Engineer: The target is a bacterial NifU N-terminal domain protein, from the NIF system of iron-sulfur cluster assembly. Its site mixes greasy methionines and tyrosines with charged side chains and exposed loop backbone. How does a helical minibinder cover the nonpolar parts while satisfying the polar ones?

Target sequence: MDSKQMDSKQIDAKQMALYDPKLMKSYREAQHRGELENATFVSDVKNPSCGDHVIFAGIVQNGVLMTLKFSGDGSMLSQAFAERLCNHVIGKSVPEIMALGEVEAKNILEIELGPTRLKTVYWVLTVLQKGISNHA

Starting binder: MERLKRRVLRLLRRVYERLRREYRRVRRRIDNGDDTPENRARLRQLERLIRNIRELRRLIERPGPIDPREGREIIEGFRDLV

Modelled complex:
């Protein structure tokens, strides 16, 4: 009986959630990866904790984000979230984008992750917000 | 690139087999009378994880080389599970 408890180490669903096909598709099939001509802002920030590097370039017209692209040498998580974030924020006003917080980032992500991985997600959001605030 | 892709696919197969073993273990507990909400919830979670691994494998099996960052991060993320 006790030997079966030694085999009962459970697979952690949050660990596996990082490789959910939804995130992988966002990474592989990203529509907003690349450079942007005539950007009104660029935000180029490295994550000091893990060395992730995400760049946003966008065009703001009349207080509305019209176009957004991301680039850089980010992890799969950072790039997958950057793509999801692009899809969410294009067409929104600058105040709406600046009001996004951790709750909204989790909703955009759609995947439950542990606290360490969520810090990366929140960091990507702040990279965008820093760039947009410098334009506004 | 093809070597990295084969490593990733072998790892995903081992993860799939690990999930299937755990699924059978939980199902056996339920069948033997340990039919609790916790065990049923775990079984549903394992079914979702198994579907996710199948879909992930399908994405990786598409023709062409695997992206190196994708491949390395999958290997790193799953190494401790198998």
């Amino acid at each position: 009986m006790d030997s079966k408890q030694m085999d009962s180490k459970q697979i952690d669903a949050k660990q596996m959630a990082l490789y959910d096909p939804k995130l992988m598709k966002s990474y592989r099939e990203a529509q907003h990866r690349g450079e942007l001509e005539n950007a009104t802002f660029v935000s180029d920030v490295k994550n000091p904790s893990c060395g992730d590097h995400v760049i946003f370039a966008g065009i703001v017209q009349n207080g509305v984000l019209m176009t957004l692209k991301f680039s850089g040498d980010g992890s799969m998580l950072s790039q997958a979230f950057a793509e999801r974030l692009c899809n969410h924020v294009i067409g929104k006003s600058v105040p709406e984008i600046m009001a996004l917080g951790e709750v909204e980032a989790k909703n955009i992500l759609e995947i439950e992750l542990g606290p360490t991985r969520l810090k990366t997600v929140y960091w990507v959001l702040t990279v965008l917000q820093k760039g947009i605030s410098n334009h506004a | 690139m093809e070597r990295l892709k084969r490593r990733v696919l072998r790892l995903l197969r081992r993860v799939y087999e690990r999930l299937r073993r755990e699924y059978r273990r939980v199902r056996r507990r339920i069948d033997n009378g340990d039919d609790t909400p916790e065990n049923r919830a775990r079984l549903r979670q394992l079914e979702r994880l198994i579907r996710n691994i199948r879909e992930l494998r399908r994405l990786i099996e598409r023709p062409g080389p695997i992206d190196p960052r994708e491949g390395r991060e999958i290997i790193e993320g799953f190494r401790d599970l198998v």

Analyst: We can weigh each swap against the template, meaning the best design so far. Every structure and binding verdict here is computed, and none is measured.

Engineer: Take R18K, in the binder's first helix. Arg18 lies against the target's Ile11 and hydrogen-bonds to its Lys9 backbone.

Analyst: The swap is predicted to be tolerated, with no gain, so the template stands. Lysine keeps the Ile11 contact but loses the hydrogen bond, which suggests that this bond is dispensable by itself.

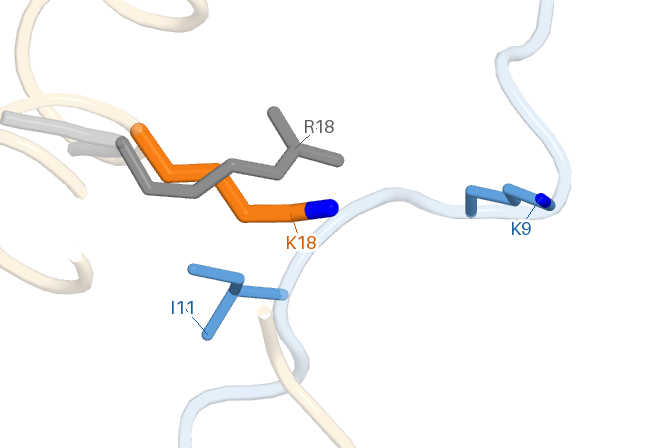
R18K beside target Lys9 and Ile11, with the old side chain gray, the new one orange and target residues blue. Only one of the repeated predictions is pictured each time, with dashes for its possible hydrogen bonds; the discussion ignores those that don't recur across predictions.

Engineer: What about L49I? Leu49, in the second helix, rests on Ala13 and Met16 of a target helix.

Analyst: The modelled interface deteriorates, and the variant has no reliable placement. Isoleucine branches closer to the backbone, so it may fit this patch less well despite being equally greasy.

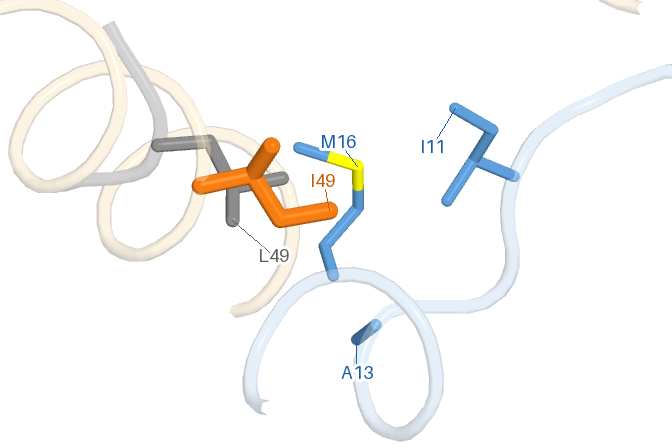
L49I with target Ile11, Ala13 and Met16.

Engineer: E22R reverses a charge in the first helix, where Glu22 only grazes the target's Lys9, Gln10 and Ile11.

Analyst: This variant is less likely to bind, by the model. Arg22 gains a salt bridge to target Asp7, but binder Arg18 and Arg42 lose their hydrogen bonds to that loop's backbone, and Leu49 leaves target Ala13. Another positive charge among the binder's arginines may unsettle their hold.

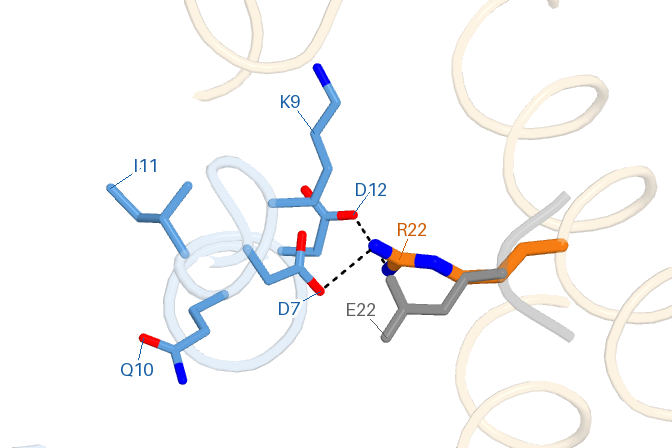
E22R near target Asp7, Lys9, Gln10 and Ile11.

Engineer: In the third helix, Gly77 makes a backbone hydrogen bond with target Gln15. What does G77T do?

Analyst: It is predicted to be severely damaging. The model cannot settle on a bound arrangement, so I can only infer that the helix passes too close to the target to accommodate threonine.

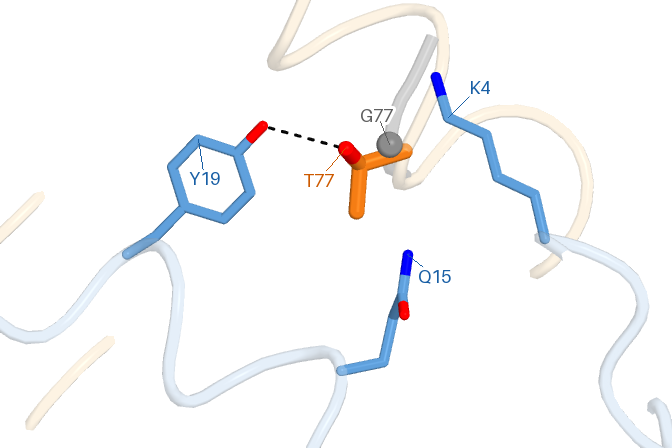
G77T with target Lys4, Gln15 and Tyr19.

Engineer: And E55H? Glu55, in the second helix, touches the target's Pro21 and forms a salt bridge with its Lys25.

Analyst: Binding becomes less likely by the model, and the docking is uncertain. Histidine is shorter and mostly neutral, so it probably makes a poor partner for that lysine.

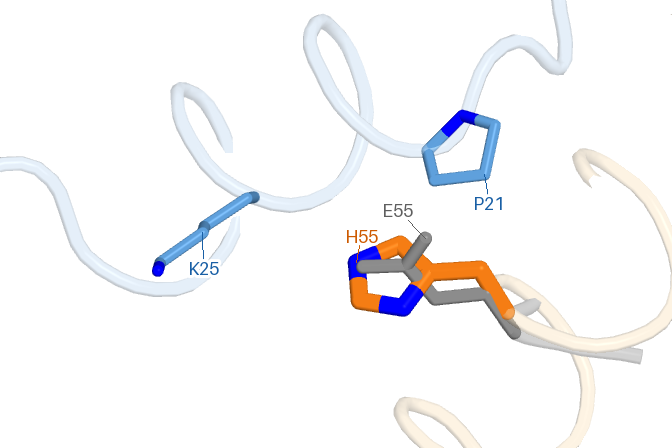
E55H with target Pro21 and Lys25.

Engineer: E73D shortens an acid in the third helix. Glu73 contacts target Ser75 and Met76, hydrogen-bonds to the Met76 backbone, and bonds to target Tyr19 through its own backbone.

Analyst: The modelled interface deteriorates, leaving no trustworthy structure to inspect. The charge is unchanged, so reach is the likely issue: aspartate may fall short of the Met76 backbone.

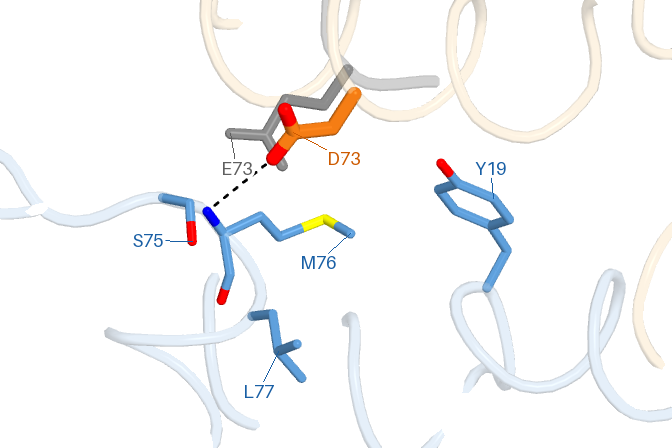
E73D among target Tyr19, Ser75, Met76 and Leu77.

Engineer: How does N52S fare? Asn52, in the second helix, hydrogen-bonds to target Asp20 and leans on Pro21.

Analyst: The prediction is that it does damage, and the binder's position becomes doubtful. Serine can still hydrogen-bond, but may be too small to cover this junction of loop and helix.

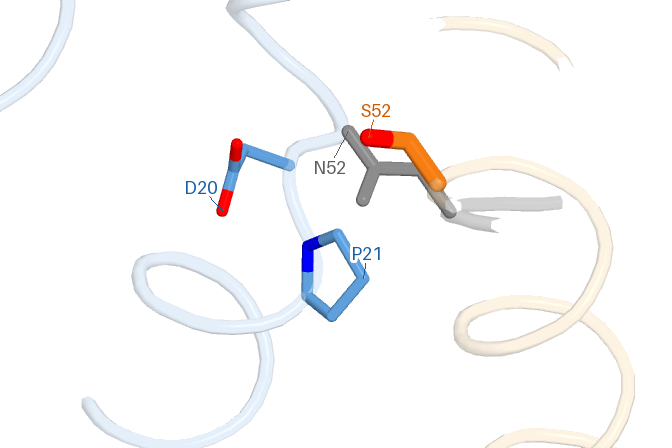
N52S beside target Asp20 and Pro21.

Engineer: Consider I74L in the third helix, where Ile74 sits against the target's Tyr19 and Met24.

Analyst: The modelled interface improves, and this variant becomes the template. Leu74 keeps both partners, while binder Ile60 now reaches Met24 too. Leucine generally suits helices better, and its shape may let the nonpolar cluster settle more closely.

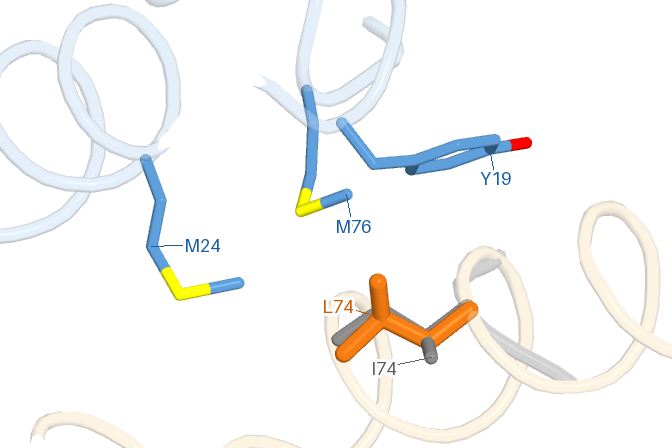
I74L with target Tyr19, Met24 and Met76.

Engineer: What of E22Q? In this template, Glu22 touches target Gln10 and hydrogen-bonds to the Ile11 backbone.

Analyst: It is predicted to be tolerated but no better, so Glu22 stays. Glutamine bonds to the target's Lys9 backbone instead; binder Arg42 picks up Gln10, and Ile60 loses Met24. A negative charge appears unnecessary here, since a neutral group of similar size serves.

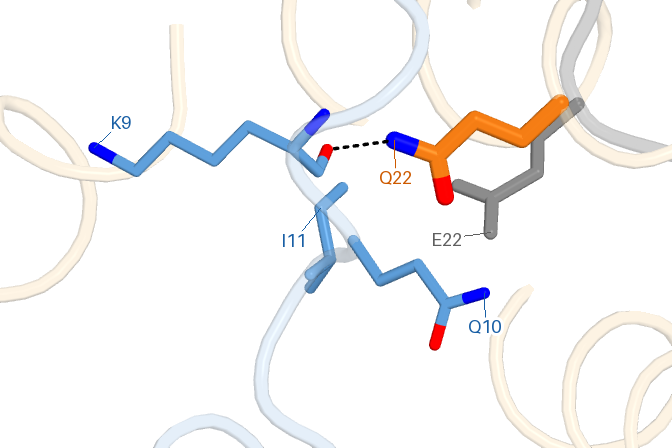
E22Q along target Lys9, Gln10 and Ile11.

Engineer: F78K is in the third helix, where Phe78 lies against target Tyr19.

Analyst: By the model, this variant is far less likely to bind. Lys78 makes a backbone hydrogen bond with Tyr19, and binder Leu12 and Ile53 now touch that tyrosine. Binder Arg69 loses target Tyr27 and trades its Asp73 salt bridge for a backbone bond. Replacing a ring with a charge in a greasy region probably forces this rearrangement.

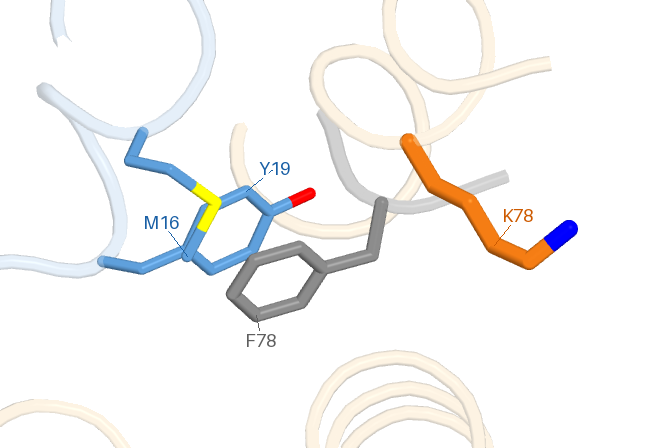
F78K with target Met16 and Tyr19.

Engineer: And G77H? Gly77 now only brushes the target's Gln15 and Tyr19.

Analyst: The modelled interface deteriorates sharply. Histidine contacts both and hydrogen-bonds to the Gln15 backbone, yet binder Leu81 loses target Met16 and Ile60 loses Met24. Together with threonine, this suggests that added bulk here disturbs how the helix seats.

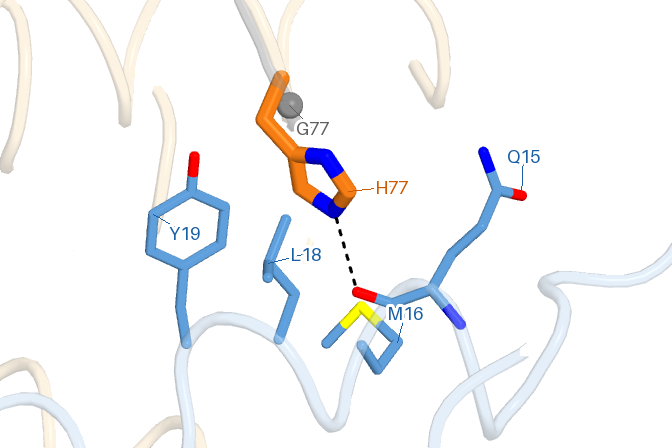
G77H among target Gln15, Met16, Leu18 and Tyr19.

Engineer: L59A trims the second helix. Leu59 spans target Pro21, Met24 and Lys25, and its backbone hydrogen-bonds to Arg28.

Analyst: Trimming it is predicted to be damaging. Alanine merely skims Arg28, binder Glu55 loses its salt bridge to Lys25, and Ile60 and Glu70 also give up contacts. Leucine seems both to cover this target helix and to steady its own neighbours.

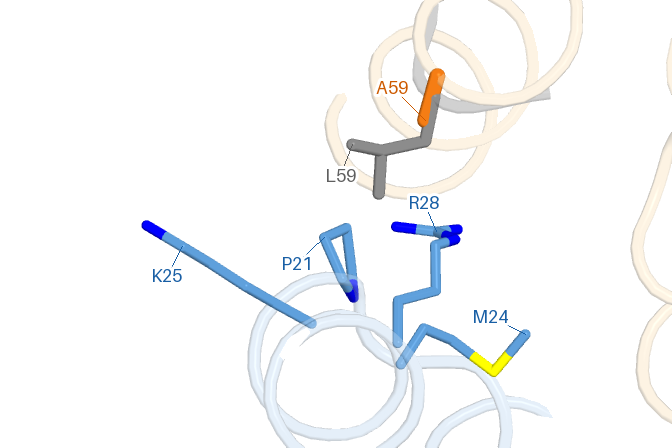
L59A facing target Pro21, Met24, Lys25 and Arg28.

Engineer: Next door, Ile60 touches target Met24. What happens with I60Y?

Analyst: Binding is much less likely, by the model. Tyrosine meets target Arg28 instead, while binder Leu59 loses Met24 and Arg69 loses Tyr27. The ring is probably too large for the space beside the methionine.

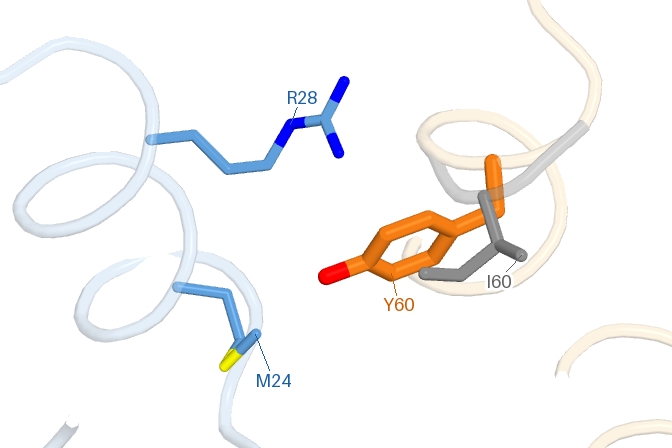
I60Y with target Met24 and Arg28.

Engineer: Take R69V, in the third helix. Arg69 contacts target Tyr27, Ser75 and Met76, pairs with Asp73 and hydrogen-bonds to the Gly74 backbone.

Analyst: Here the modelled interface deteriorates. Valine retains only Tyr27. This acidic target loop presumably wants the reach, positive charge and hydrogen-bond donors that arginine supplies.

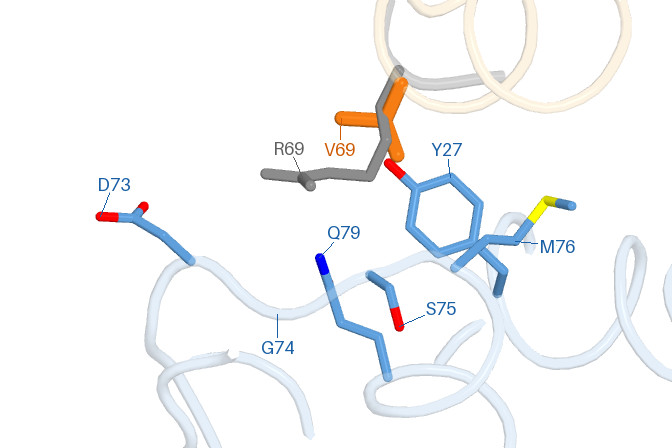
R69V near target Tyr27, Asp73, Gly74, Ser75 and Met76.

Engineer: Its neighbour Glu70 lies across target Met24, Arg28 and Met76, with a salt bridge to Arg28. What about E70D?

Analyst: Heavy damage is predicted, and no dependable complex emerges. Aspartate likely cannot both reach the arginine and offer enough carbon chain to the methionines.

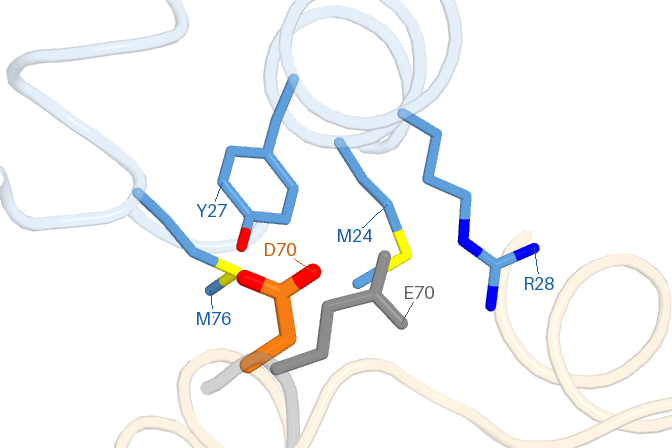
E70D laid onto the earlier design's pose, with target Met24, Tyr27, Arg28 and Met76.

Engineer: D67P falls in the loop before the third helix. Asp67 touches target Tyr27 and hydrogen-bonds to it.

Analyst: The swap is predicted to be advantageous, and it joins I74L in the template. Proline makes only glancing contact with Tyr27. Binder Leu74 gains target Met76, but Ile60 loses Met24, and Arg69 loses Tyr27 and its Gly74 bond. These contacts don't explain the gain; proline may stiffen the loop in a useful shape.

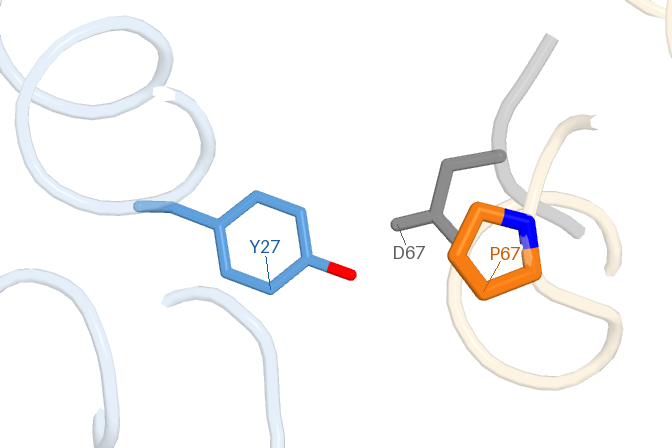
D67P beside target Tyr27.

Engineer: What does L56I do? Leu56, in the second helix, contacts target Met24.

Analyst: It makes the design more likely to bind, by the model, and is carried forward. Ile56 touches target Tyr19, Asp20 and Pro21 as well as Met24. Binder Ile60 regains Met24 and Arg69 its Gly74 bond, though Asn52 no longer bonds to Asp20. Branching near the backbone seems to fill this hollow better.

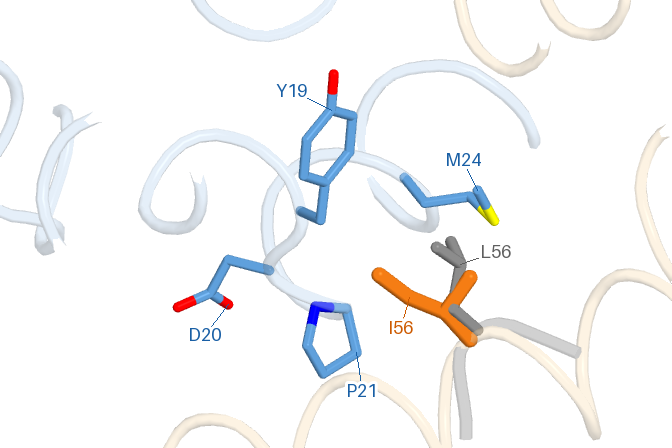
L56I among target Tyr19, Asp20, Pro21 and Met24.

Engineer: How about E22R on this template, where Glu22 touches target Gln10 and bonds to the Ile11 backbone?

Analyst: The modelled interface deteriorates badly. Arginine hardly meets Asp7, Gln10 or Ile11. Binder Arg18 loses its hold on target Lys9 and Ile11, and Val15 leaves Met16. Since glutamine is tolerated, arginine's bulk or positive charge is the likelier culprit than the missing acid.

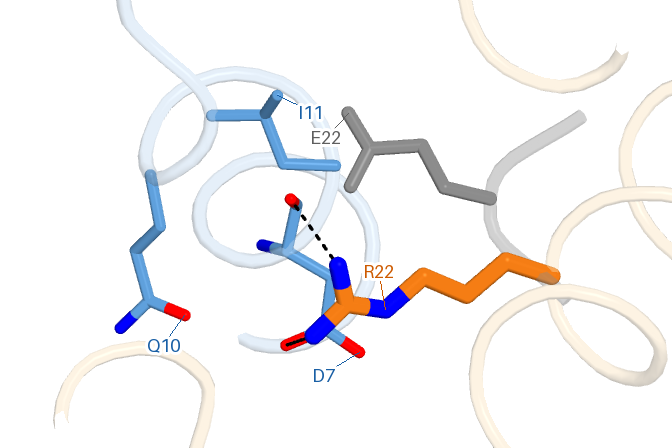
E22R with target Asp7, Gln10 and Ile11.

Engineer: And E73F? Glu73 still contacts target Ser75 and Met76 and bonds to the Met76 backbone.

Analyst: That is predicted to be very damaging. The ring finds target Leu18, Leu23 and Met76, but the hydrogen bond goes. Binder Glu22 and Leu59 lose contacts, and Arg62 loses its salt bridge to target Glu29. As with aspartate, the likely problem is the lack of a polar group that can reach that backbone.

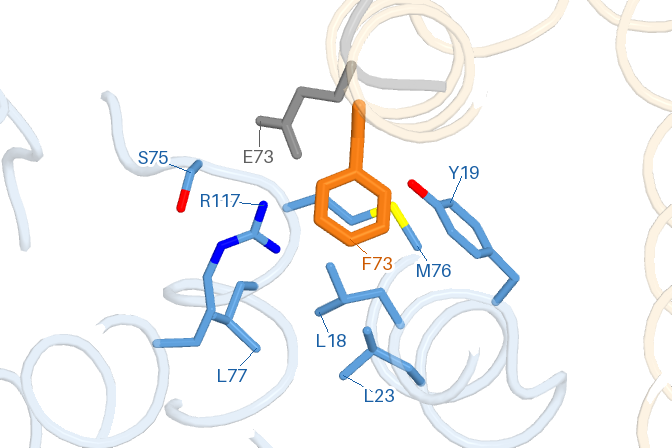
E73F among target Leu18, Tyr19, Leu23, Ser75, Met76 and Leu77.

Engineer: Which design comes out best overall?

Analyst: The one carrying L56I/D67P/I74L. By the model it is far more likely to bind than the start, and its predicted interface is confident.

Final binder: MERLKRRVLRLLRRVYERLRREYRRVRRRIDNGDDTPENRARLRQLERLIRNIREIRRLIERPGPIPPREGRELIEGFRDLV

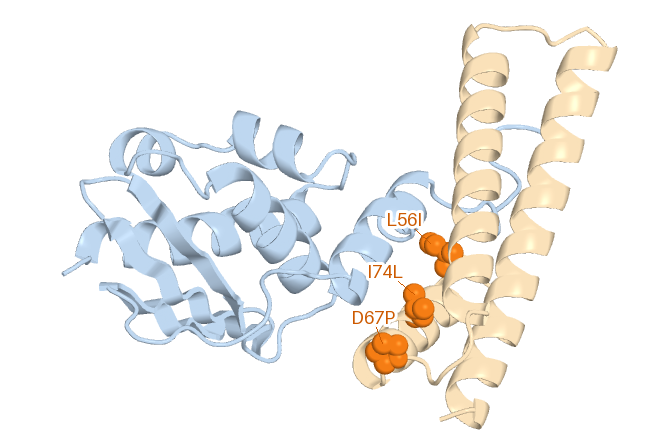
The whole final complex, with the target pale blue, the binder pale orange and the side chains that differ from the start as orange spheres.

Engineer: So what does this target want from a binder?

Analyst: The predictions favor a closely fitted nonpolar centre over the target's Met16, Tyr19, Pro21 and Met24. On the binder, that means leucine at 49, 59 and 74, isoleucine at 56 and 60, and phenylalanine at 78. Leucine and isoleucine are not interchangeable, and the preferred one depends on the position. The predictions also favor glycine at 77, asparagine over serine at 52, and proline in the loop at 67.

Around that centre they favor long charged side chains: binder Glu55 for target Lys25, Glu70 for Arg28, Arg69 for Asp73, and Glu73 for the Met76 backbone. The first helix is more forgiving, with lysine tolerated at 18 and glutamine at 22.

They argue against shortening the glutamates at 70 and 73, trimming Leu59, adding bulk at 77, putting an aromatic ring at 55, 60 or 73, and placing arginine at 22 or lysine at 78. A new local contact tends not to help when it costs established ones elsewhere.